# Fitting a nanobody to a bacterial 8-oxo-dGTP diphosphatase

The target is a bacterial 8-oxo-dGTP diphosphatase, an enzyme that breaks down an oxidized nucleotide before it can enter DNA.

Target sequence: MKPTLNVVAGIIWRNEHYLAVERPEGANMAGWWEFPGGKIEESETAEQALVRELQEELGITPQKFSFWQEVSHIYDDFTVQLHFYHVREFSGEVQALEQQKMEWIDPNHTVSLPFLPADIPIVEALHL

Starting nanobody: QVKLEESGGGLVQAGGSLRLSCAASGRTFGNYDMGWFRQTPGKERELVAAISGDGSITHYADSVKGRFTISRDNAKSTVYLQMNSLKPEDTAVYYCAAVVYYSTEDYWGPGTQVTVSS

Structure prediction before any mutation:
Amino acid sequence: MKPTLNVVAGIIWRNEHYLAVERPEGANMAGWWEFPGGKIEESETAEQALVRELQEELGITPQKFSFWQEVSHIYDDFTVQLHFYHVREFSGEVQALEQQKMEWIDPNHTVSLPFLPADIPIVEALHL
Amino acid sequence: QVKLEESGGGLVQAGGSLRLSCAASGRTFGNYDMGWFRQTPGKERELVAAISGDGSITHYADSVKGRFTISRDNAKSTVYLQMNSLKPEDTAVYYCAAVVYYSTEDYWGPGTQVTVSS
């Protein structure tokens, strides 16, 4: 049986724009883009992992957030189970604590950022 | 842990076609989402096309839609970019990229030059 890797991701809203981040690869902008988040640890709920990941990566603490949907992506040796949450309120100032580039995306516009292929259906689902 | 090597670049006249290949070695190819990026001097790399690990999701930059096709053959550990109706604006170094969704490790090939003459 293939292992399942559980991942939480936050759709972080501010002024009707959501946040995308570039995967860290040094000073170059030519990387892949994704939603902030990370693996859910064995001792955590998805919500606890969301709070932890957003504090670590962005320096924010989610305060109003809710589960949106779960998506599975099947690979040869594993399955990734993505747990997406809308984050409507947070405390703190958004910071690039991993030196990642960040963009606030207007869901009314076509997205040109190179999102990970597995995230494309979510980007499309957010498009208005 | 995965090594990527592009091939198939070269000089071609406008309106012509080229097929780029990217061979992967070292790890199970079906665990990677793949993409083709390109870069011209003085500009940032831009995504050209991307494909999910099982091939079910594809995405193209607006500038290449209808002209370029990404595909993969997981049995041969290879991703392809079929480039048709080439324009001088397509001249760039083309890079193969591999990514694992849950990992922060991203892999890049050394690149292959495509030059489209008028």
């Amino acid at each position: 049986m293939k292992p399942t890797l559980n991942v939480v991701a936050g759709i972080i809203w501010r002024n009707e724009h959501y946040l995308a981040v570039e995967r860290p690869e040094g000073a170059n902008m030519a990387g892949w883009w994704e939603f902030p988040g990370g693996k859910i640890e064995e001792s955590e709920t998805a919500e606890q992992a969301l709070v932890r990941e957003l504090q670590e990566e962005l320096g924010i603490t989610p305060q109003k957030f809710s589960f949106w949907q779960e998506v599975s992506h099947i690979y040869d040796d594993f399955t990734v189970q993505l747990h997406f949450y809308h984050v409507r309120e947070f405390s703190g100032e958004v910071q690039a604590l991993e030196q990642q580039k960040m963009e606030w995306i207007d869901p009314n516009h076509t997205v040109s950022l190179p999102f990970l292929p597995a995230d494309i259906p979510i980007v499309e689902a957010l498009h208005l | 842990q995965v090594k990527l090597e592009e091939s198939g670049g070269g000089l071609v006249q406008a309106g012509g076609s080229l097929r780029l290949s990217c061979a992967a070695s070292g790890r199970t190819f079906g665990n990677y989402d793949m993409g083709w990026f390109r870069q011209t001097p003085g500009k940032e790399r831009e995504l050209v096309a991307a494909i999910s690990g099982d091939g079910s999701i594809t995405h193209y930059a607006d500038s290449v839609k209808g002209r370029f096709t990404i595909s993969r053959d997981n049995a041969k550990s290879t991703v392809y970019l079929q480039m048709n109706s080439l324009k001088p604006e397509d001249t760039a170094v083309y890079y193969c990229a591999a990514v694992v969704y849950y990992s922060t490790e991203d892999y890049w090939g050394p690149g292959t030059q495509v030059t489209v003459s008028s």

The site spans the target's Tyr75–Phe78 loop, a nonpolar patch around Trp32 and Pro117, and a pocket lined by Val80, Leu82 and Ala118, with Arg23 nearby. The nanobody meets it with all three CDR loops and some framework. Numbering is sequential along each chain, with no antibody scheme. Every structure and binding outcome here is computed, and none has been measured.

## CDR3 and its neighbors

In trial 1, it would seem that p.Ser52Ile/p.Ala98Phe/p.Val99Ile/p.Val100Tyr leaves predicted affinity far below the starting design's. Binder Val99 originally rests against the target's Arg23, Trp32 and Leu116, and the Val100 backbone hydrogen-bonds to that arginine. Every new side chain is larger, so crowding is plausible, but the variant has no reliable placement to inspect.

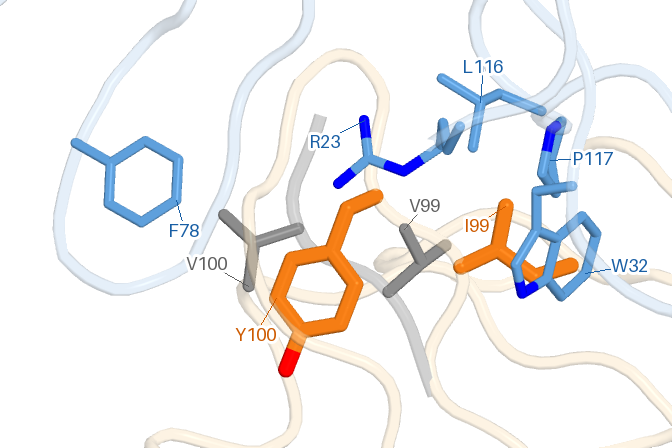
p.Val99Ile/p.Val100Tyr overlaid on the earlier pose near target Arg23 and Trp32, with old side chains gray, new ones orange and target residues blue. These views use one predicted model apiece and draw its polar contacts as dashes; some don't hold up in repeat predictions, and the text doesn't count them.

From what the model says, trial 2's p.Asp33Trp/p.Gly53Ile/p.Tyr102Phe/p.Asp106Trp likely diminishes binding greatly. Binder Asp33 starts with a hydrogen bond to target Tyr75, and binder Asp106 with a salt bridge to target Arg23. Tryptophan cannot stand in for either carboxylate, though without a settled pose the cause stays open.

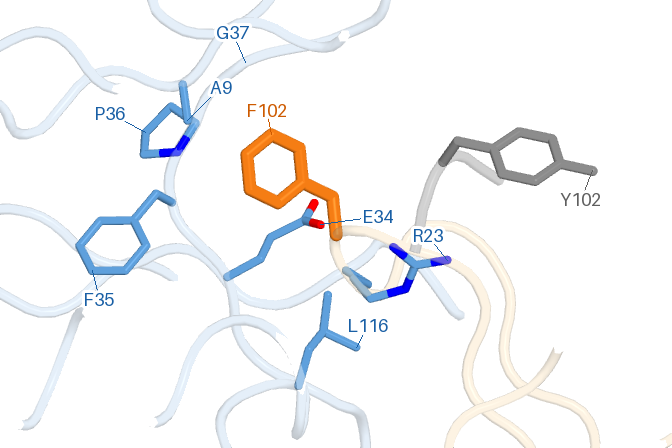
p.Tyr102Phe overlaid on the earlier pose near target Glu34, Phe35 and Pro36.

For trial 3's p.Ile51Val/p.Ser103Gly variant, we'd expect stronger binding than the starting design's, and it becomes the working design. Little changes locally: binder residue 51 still grazes target Pro117, and the backbone at 103 still bonds to target Arg23. The gains are in the framework, where Phe37 and Trp108 reach target Gly31 and Glu44 forms a salt bridge with target Lys101. The smaller residues may let the nanobody sit differently.

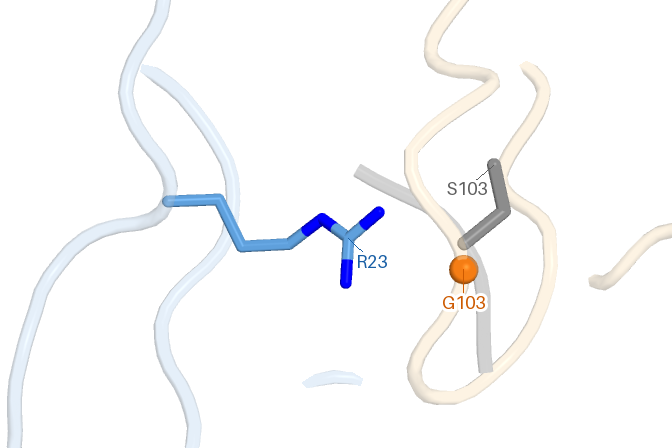
p.Ser103Gly beside target Arg23.

## CDR1 and the acidic loop

In trial 4, p.Gly30Ala/p.Gly35Ala/p.Gly103Arg/p.Asp106Ser would seem to leave predicted affinity much lower. In the working design, binder Gly30 bonds backbone to backbone with target Asp76. Replacing glycines restricts the shapes a chain can take, and serine gives up the salt bridge to target Arg23. Either could matter, but no dependable complex emerges.

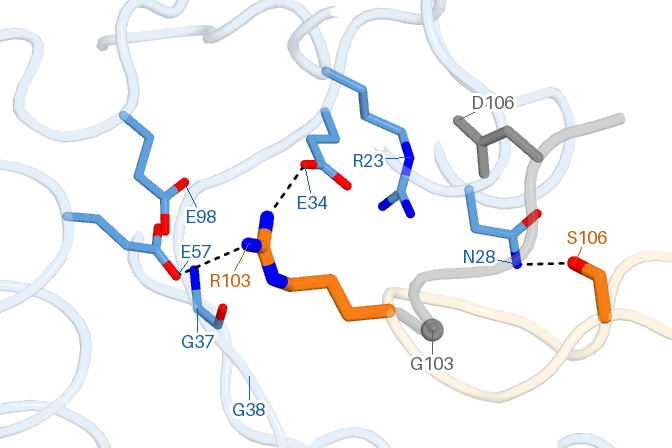
p.Gly103Arg/p.Asp106Ser with target Arg23, Glu34, Glu57 and Glu98.

The model suggests that trial 5's p.Asn31Lys/p.Met34Val likely diminishes binding sharply, and it cannot place the variant with confidence. Binder Asn31 hydrogen-bonds to the backbone of target Asp76 and Asp77, while binder Met34 is peripheral to the interface. Lysine looks attractive beside two acids, yet it may be too long to reproduce asparagine's close fit.

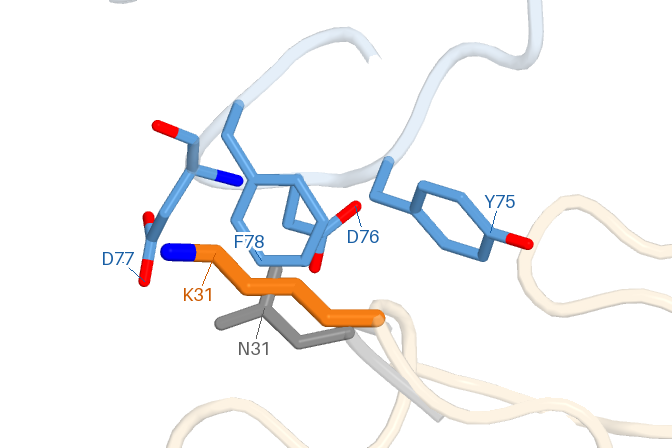
p.Asn31Lys overlaid on the earlier pose beside target Asp76, Asp77 and Phe78.

## The pocket around binder position 101

For trial 6's p.Thr28Val/p.Gly30Arg/p.Asn31Glu/p.Tyr101Asp, we'd expect much weaker binding than the working design's. Binder Tyr101 fills the pocket, touching target Val80, Leu82 and Ala118 and hydrogen-bonding to Asp119. Aspartate gives up that packing and puts negative charge near target Glu34 and Asp119. In CDR1, Val28 loses threonine's bond to target Asp77, and Glu31 brings like charge near it. A new salt bridge from binder Arg30 to target Asp76 apparently cannot compensate.

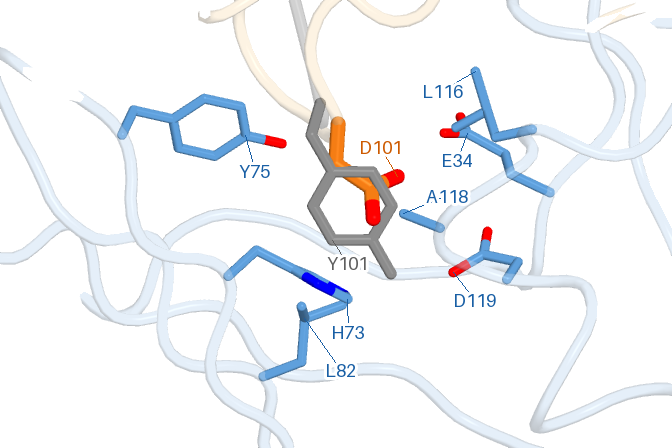
p.Tyr101Asp among target Glu34, Leu82, Ala118 and Asp119.

It would seem that trial 7's p.Thr28Lys/p.Val51Trp/p.His59Met/p.Tyr101His leaves predicted affinity far lower. Binder His101 keeps the bond to target Asp119 but no longer packs against Val80, and binder Lys28 loses the bond to target Asp77. Binder Met59 adds contact with target Pro117, while Trp51 only brushes it. These modest shifts don't explain so large a drop.

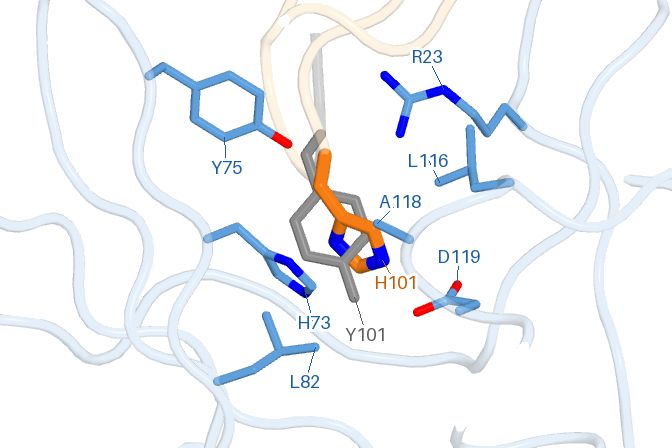
p.Tyr101His among target His73, Tyr75, Leu82 and Asp119.

By the model's account, trial 8's p.Tyr101Leu/p.Tyr102Trp/p.Gly103Lys/p.Thr104Asn likely enhances binding, and all these substitutions join the working design. Binder Leu101 gives up the bond to target Asp119 but still packs against Tyr75, Val80 and Leu82. Binder residue 102 moves from the target's Val7 and Leu82 to Leu5, Tyr75, Phe78 and Val80, a nonpolar surface well suited to tryptophan's broad ring. Binder Lys103 keeps the backbone bond to target Arg23, and Asn104 reaches target Pro24. The repacking may drive the gain, though no substitution is tested alone.

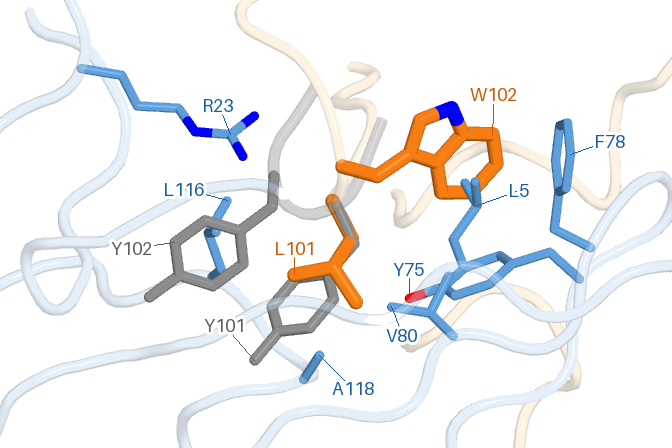
p.Tyr101Leu/p.Tyr102Trp against target Leu5, Tyr75, Phe78 and Val80.

## Around the target's Tyr75

We'd expect trial 9's p.Asp33Glu/p.Ser52Arg/p.Gly53His/p.Val100Ala to bind more weakly than the working design. Binder Glu33 trades aspartate's bond to target Tyr75 for one to the Ala118 backbone. In CDR2, Arg52 and His53 add bonds to target His73 and Ile74, but binder Gly30 loses its bonds to target Asp76. New hydrogen bonds may not pay when established ones are displaced.

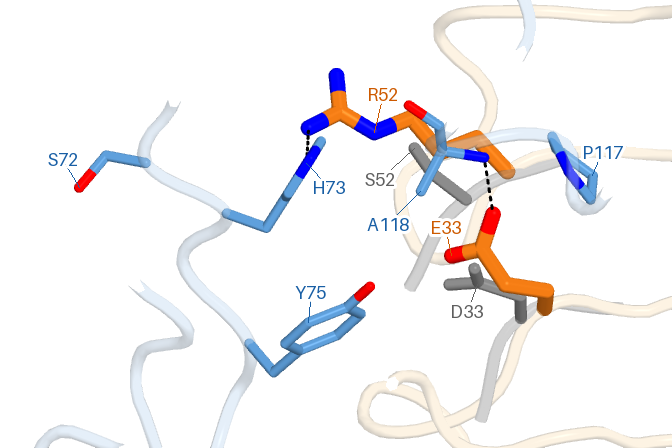
p.Asp33Glu/p.Ser52Arg near target His73, Tyr75 and Ala118.

In trial 10, p.Asn31Gln/p.Leu101Phe would seem to leave predicted affinity lower. Binder Phe101 retains leucine's contacts and adds target Leu116. Binder Gln31, just one carbon longer than asparagine, loses the bonds to target Asp76 and Asp77, and Gly30's backbone pairing goes too. That makes CDR1 the likelier source of the decline.

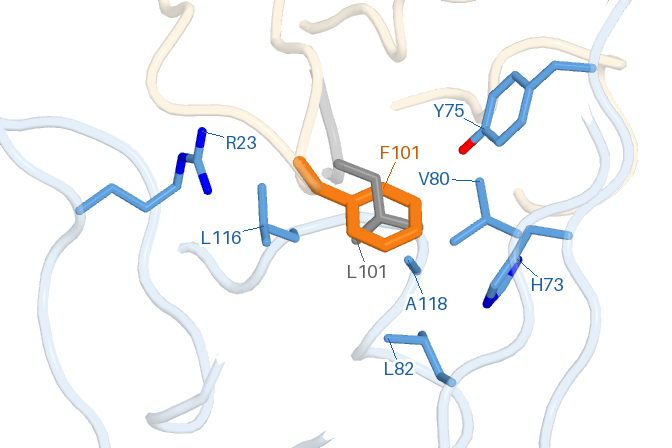
p.Leu101Phe among target Tyr75, Val80, Leu82 and Leu116.

From what the model says, trial 11's p.Asp33Trp/p.Asp106Gln likely diminishes binding greatly, leaving the pose unresolved. Binder Asp106 has no consistent target contact at this stage, whereas Asp33 lies against target Tyr75 and Pro117. Suspicion therefore falls on the tryptophan, which replaces a small hydrogen-bonding acid with a bulky ring.

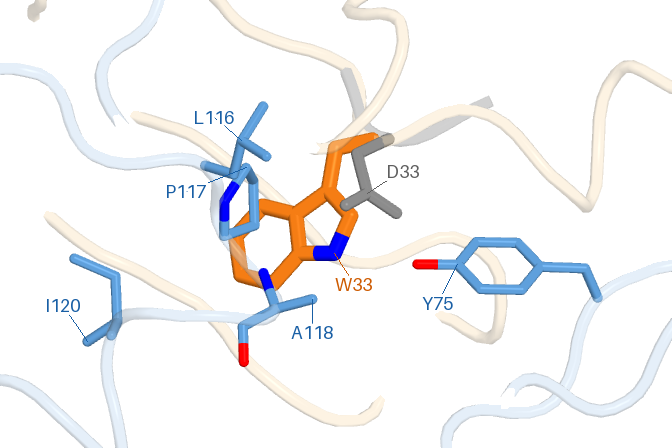
p.Asp33Trp overlaid on the earlier pose near target Tyr75 and Pro117.

For trial 12's p.Gly53Tyr/p.Ala98Ile, we'd expect binding far weaker than the working design's. The original binder residues only skim target Tyr75 and Trp32, respectively, and the variant finds no convincing placement. Light contact need not mean spare room: small residues here may help shape the loops.

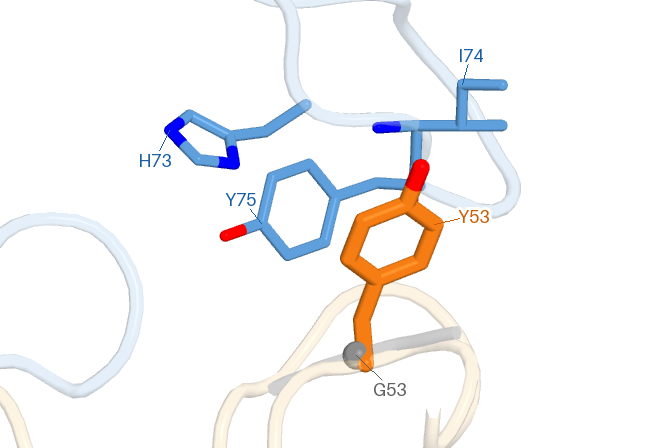
p.Gly53Tyr overlaid on the earlier pose beside target His73, Ile74 and Tyr75.

## The Trp32 and Pro117 patch

It would seem that trial 13's p.Asp33Glu/p.Ser52Asn/p.Ala97Gly/p.Val99Thr leaves predicted affinity lower. This time binder Glu33 keeps the bond to target Tyr75. However, binder Gly97 and Leu47 lose their packing on target Trp32, and binder Thr99 gains a bond to target Arg23 while letting go of Leu116. Thinner nonpolar coverage may be the cost, along with Gly30's lost backbone pairing.

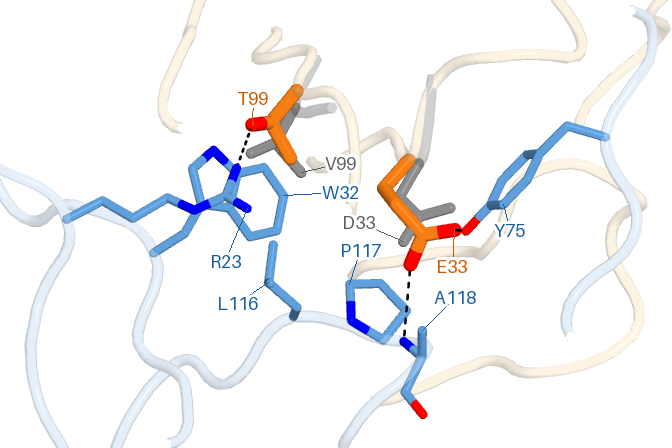
p.Asp33Glu/p.Val99Thr with target Arg23, Trp32, Tyr75 and Leu116.

The model indicates that trial 14's p.Gly30Arg/p.Tyr32Asp/p.Asp33Lys/p.Ala50Leu likely diminishes binding severely. Binder Ala50 already fits against target Trp32 and Pro117, so leucine may crowd them. Lysine also reverses the charge of the binder residue bonded to target Tyr75. With no trustworthy pose, these effects cannot be separated.

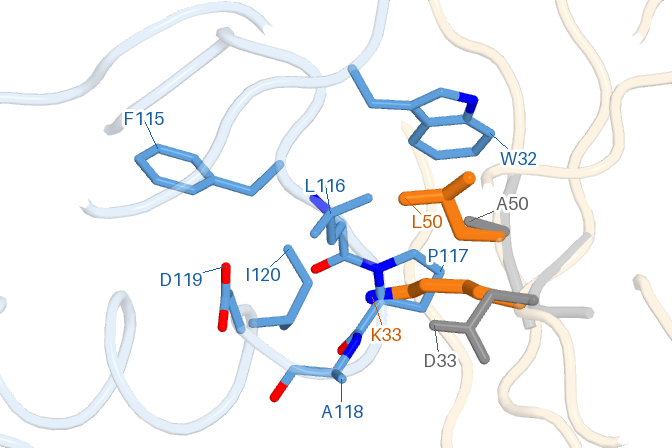
p.Asp33Lys/p.Ala50Leu overlaid on the earlier pose near target Trp32, Pro117 and Asp119.

## The acidic loop and Arg23

For trial 15's p.Asn31Asp/p.Val100Asp, we'd expect stronger binding than the working design's, and both substitutions are carried forward. Binder Asp31 has asparagine's length, keeps the bonds to the backbone of target Asp76 and Asp77, and packs against Phe78. Shape seems to outweigh the like charge of target Asp77. Binder Asp100 loses valine's backbone bond to target Arg23, so any benefit from it is unclear. Elsewhere, binder Thr28 bonds to target Asp77 again, and binder Glu44 pairs with target Lys101.

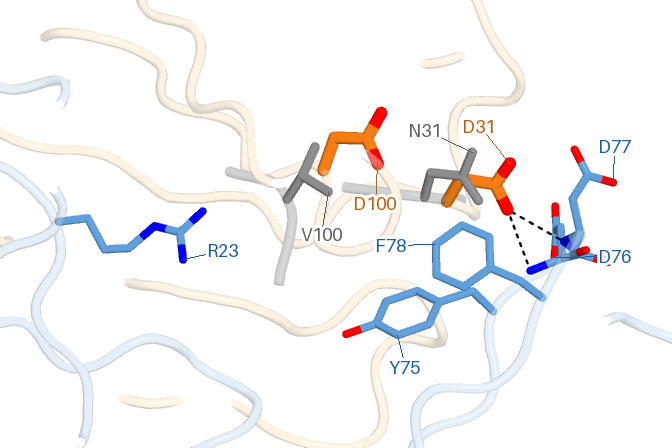
p.Asn31Asp/p.Val100Asp with target Arg23, Asp76, Asp77 and Phe78.

In trial 16, p.Asp33Phe/p.Gly53Asp would seem to leave predicted affinity much lower, with the pose left uncertain. Both binder positions border target Tyr75. Phenylalanine cannot make aspartate's hydrogen bond to it, and any side chain at 53 may intrude where glycine leaves space.

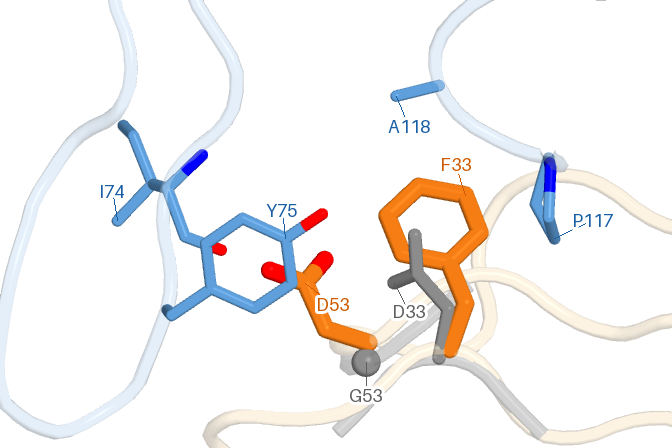
p.Asp33Phe/p.Gly53Asp overlaid on the earlier pose near target Ile74, Tyr75 and Pro117.

From what the model says, trial 17's p.Gly30Asp/p.Asp31Glu/p.Gly35Gln/p.Ala97Pro likely diminishes binding greatly. The substitutions add charge and length where binder residues 30 and 31 grip the target's acidic loop, and proline may distort the binder strand facing target Trp32. No reliable complex is available to check either idea.

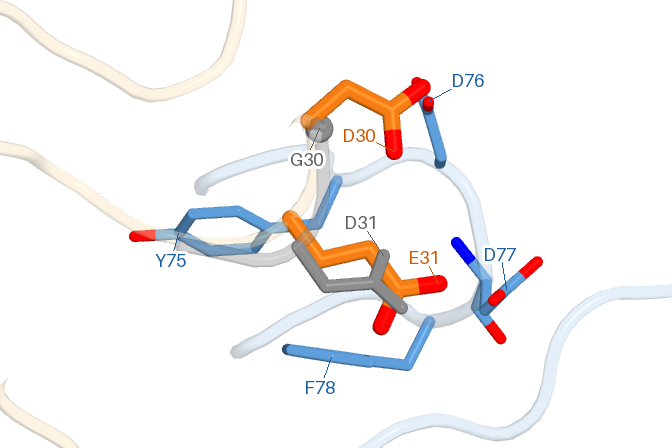
p.Asp31Glu/p.Gly30Asp overlaid on the earlier pose beside target Asp76 and Asp77.

For trial 18's p.Gly30His/p.Asn104Tyr, we'd expect weaker binding than the working design's. Binder Tyr104 packs against target Arg23 and Pro24 and bonds to Glu34, but gives up asparagine's bond to Arg23. Binder His30 touches target Asp76 without glycine's backbone pairing. The added packing seems not to repay those losses.

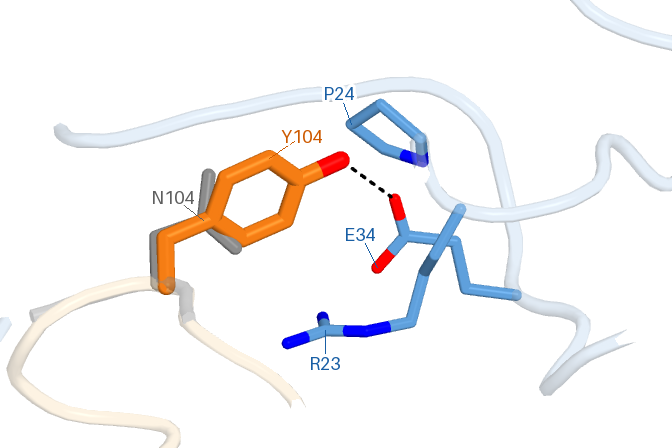
p.Asn104Tyr beside target Arg23, Pro24 and Glu34.

## What this target wants

The best design overall comes from trial 15 and combines p.Asn31Asp/p.Ile51Val/p.Val100Asp/p.Tyr101Leu/p.Tyr102Trp/p.Ser103Lys/p.Thr104Asn. It is predicted to bind far better than the start, with a confidently modelled interface.

Final nanobody: QVKLEESGGGLVQAGGSLRLSCAASGRTFGDYDMGWFRQTPGKERELVAAVSGDGSITHYADSVKGRFTISRDNAKSTVYLQMNSLKPEDTAVYYCAAVDLWKNEDYWGPGTQVTVSS

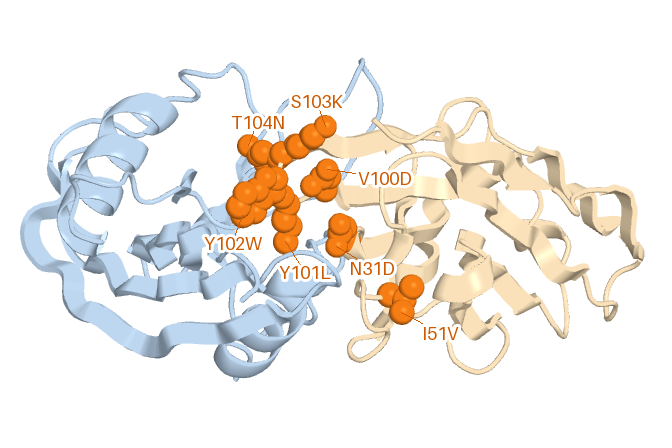
The whole final complex, with the target pale blue, the binder pale orange and side chains that differ from the start as orange spheres.

Against the target's Tyr75–Phe78 loop, the predictions favor short hydrogen-bonding residues: binder Thr28, Asp or Asn at 31, and Asp33, with glycine at 30 pairing through its backbone. In CDR3 they favor nonpolar Leu101 against target Tyr75 and Val80, and a broad Trp102 against target Leu5 and Phe78. Compact Ala50, Ala97 and Val99 cover target Trp32 alongside framework Phe37 and Leu47, while binder Ile57 and His59 meet target Ile120. At the edges, binder Asn104 and Asp106 offer polar partners to target Arg23, and binder Glu44 to target Lys101.

The predictions disfavor longer side chains at binder positions 31 and 33, an acid at 101, replacing the glycines at 30, 35 and 53, and bulk at 98. Because substitutions always come in groups, these are patterns rather than isolated effects. Overall, they favor better nonpolar packing from CDR3 while CDR1 keeps its close fit to the acidic loop.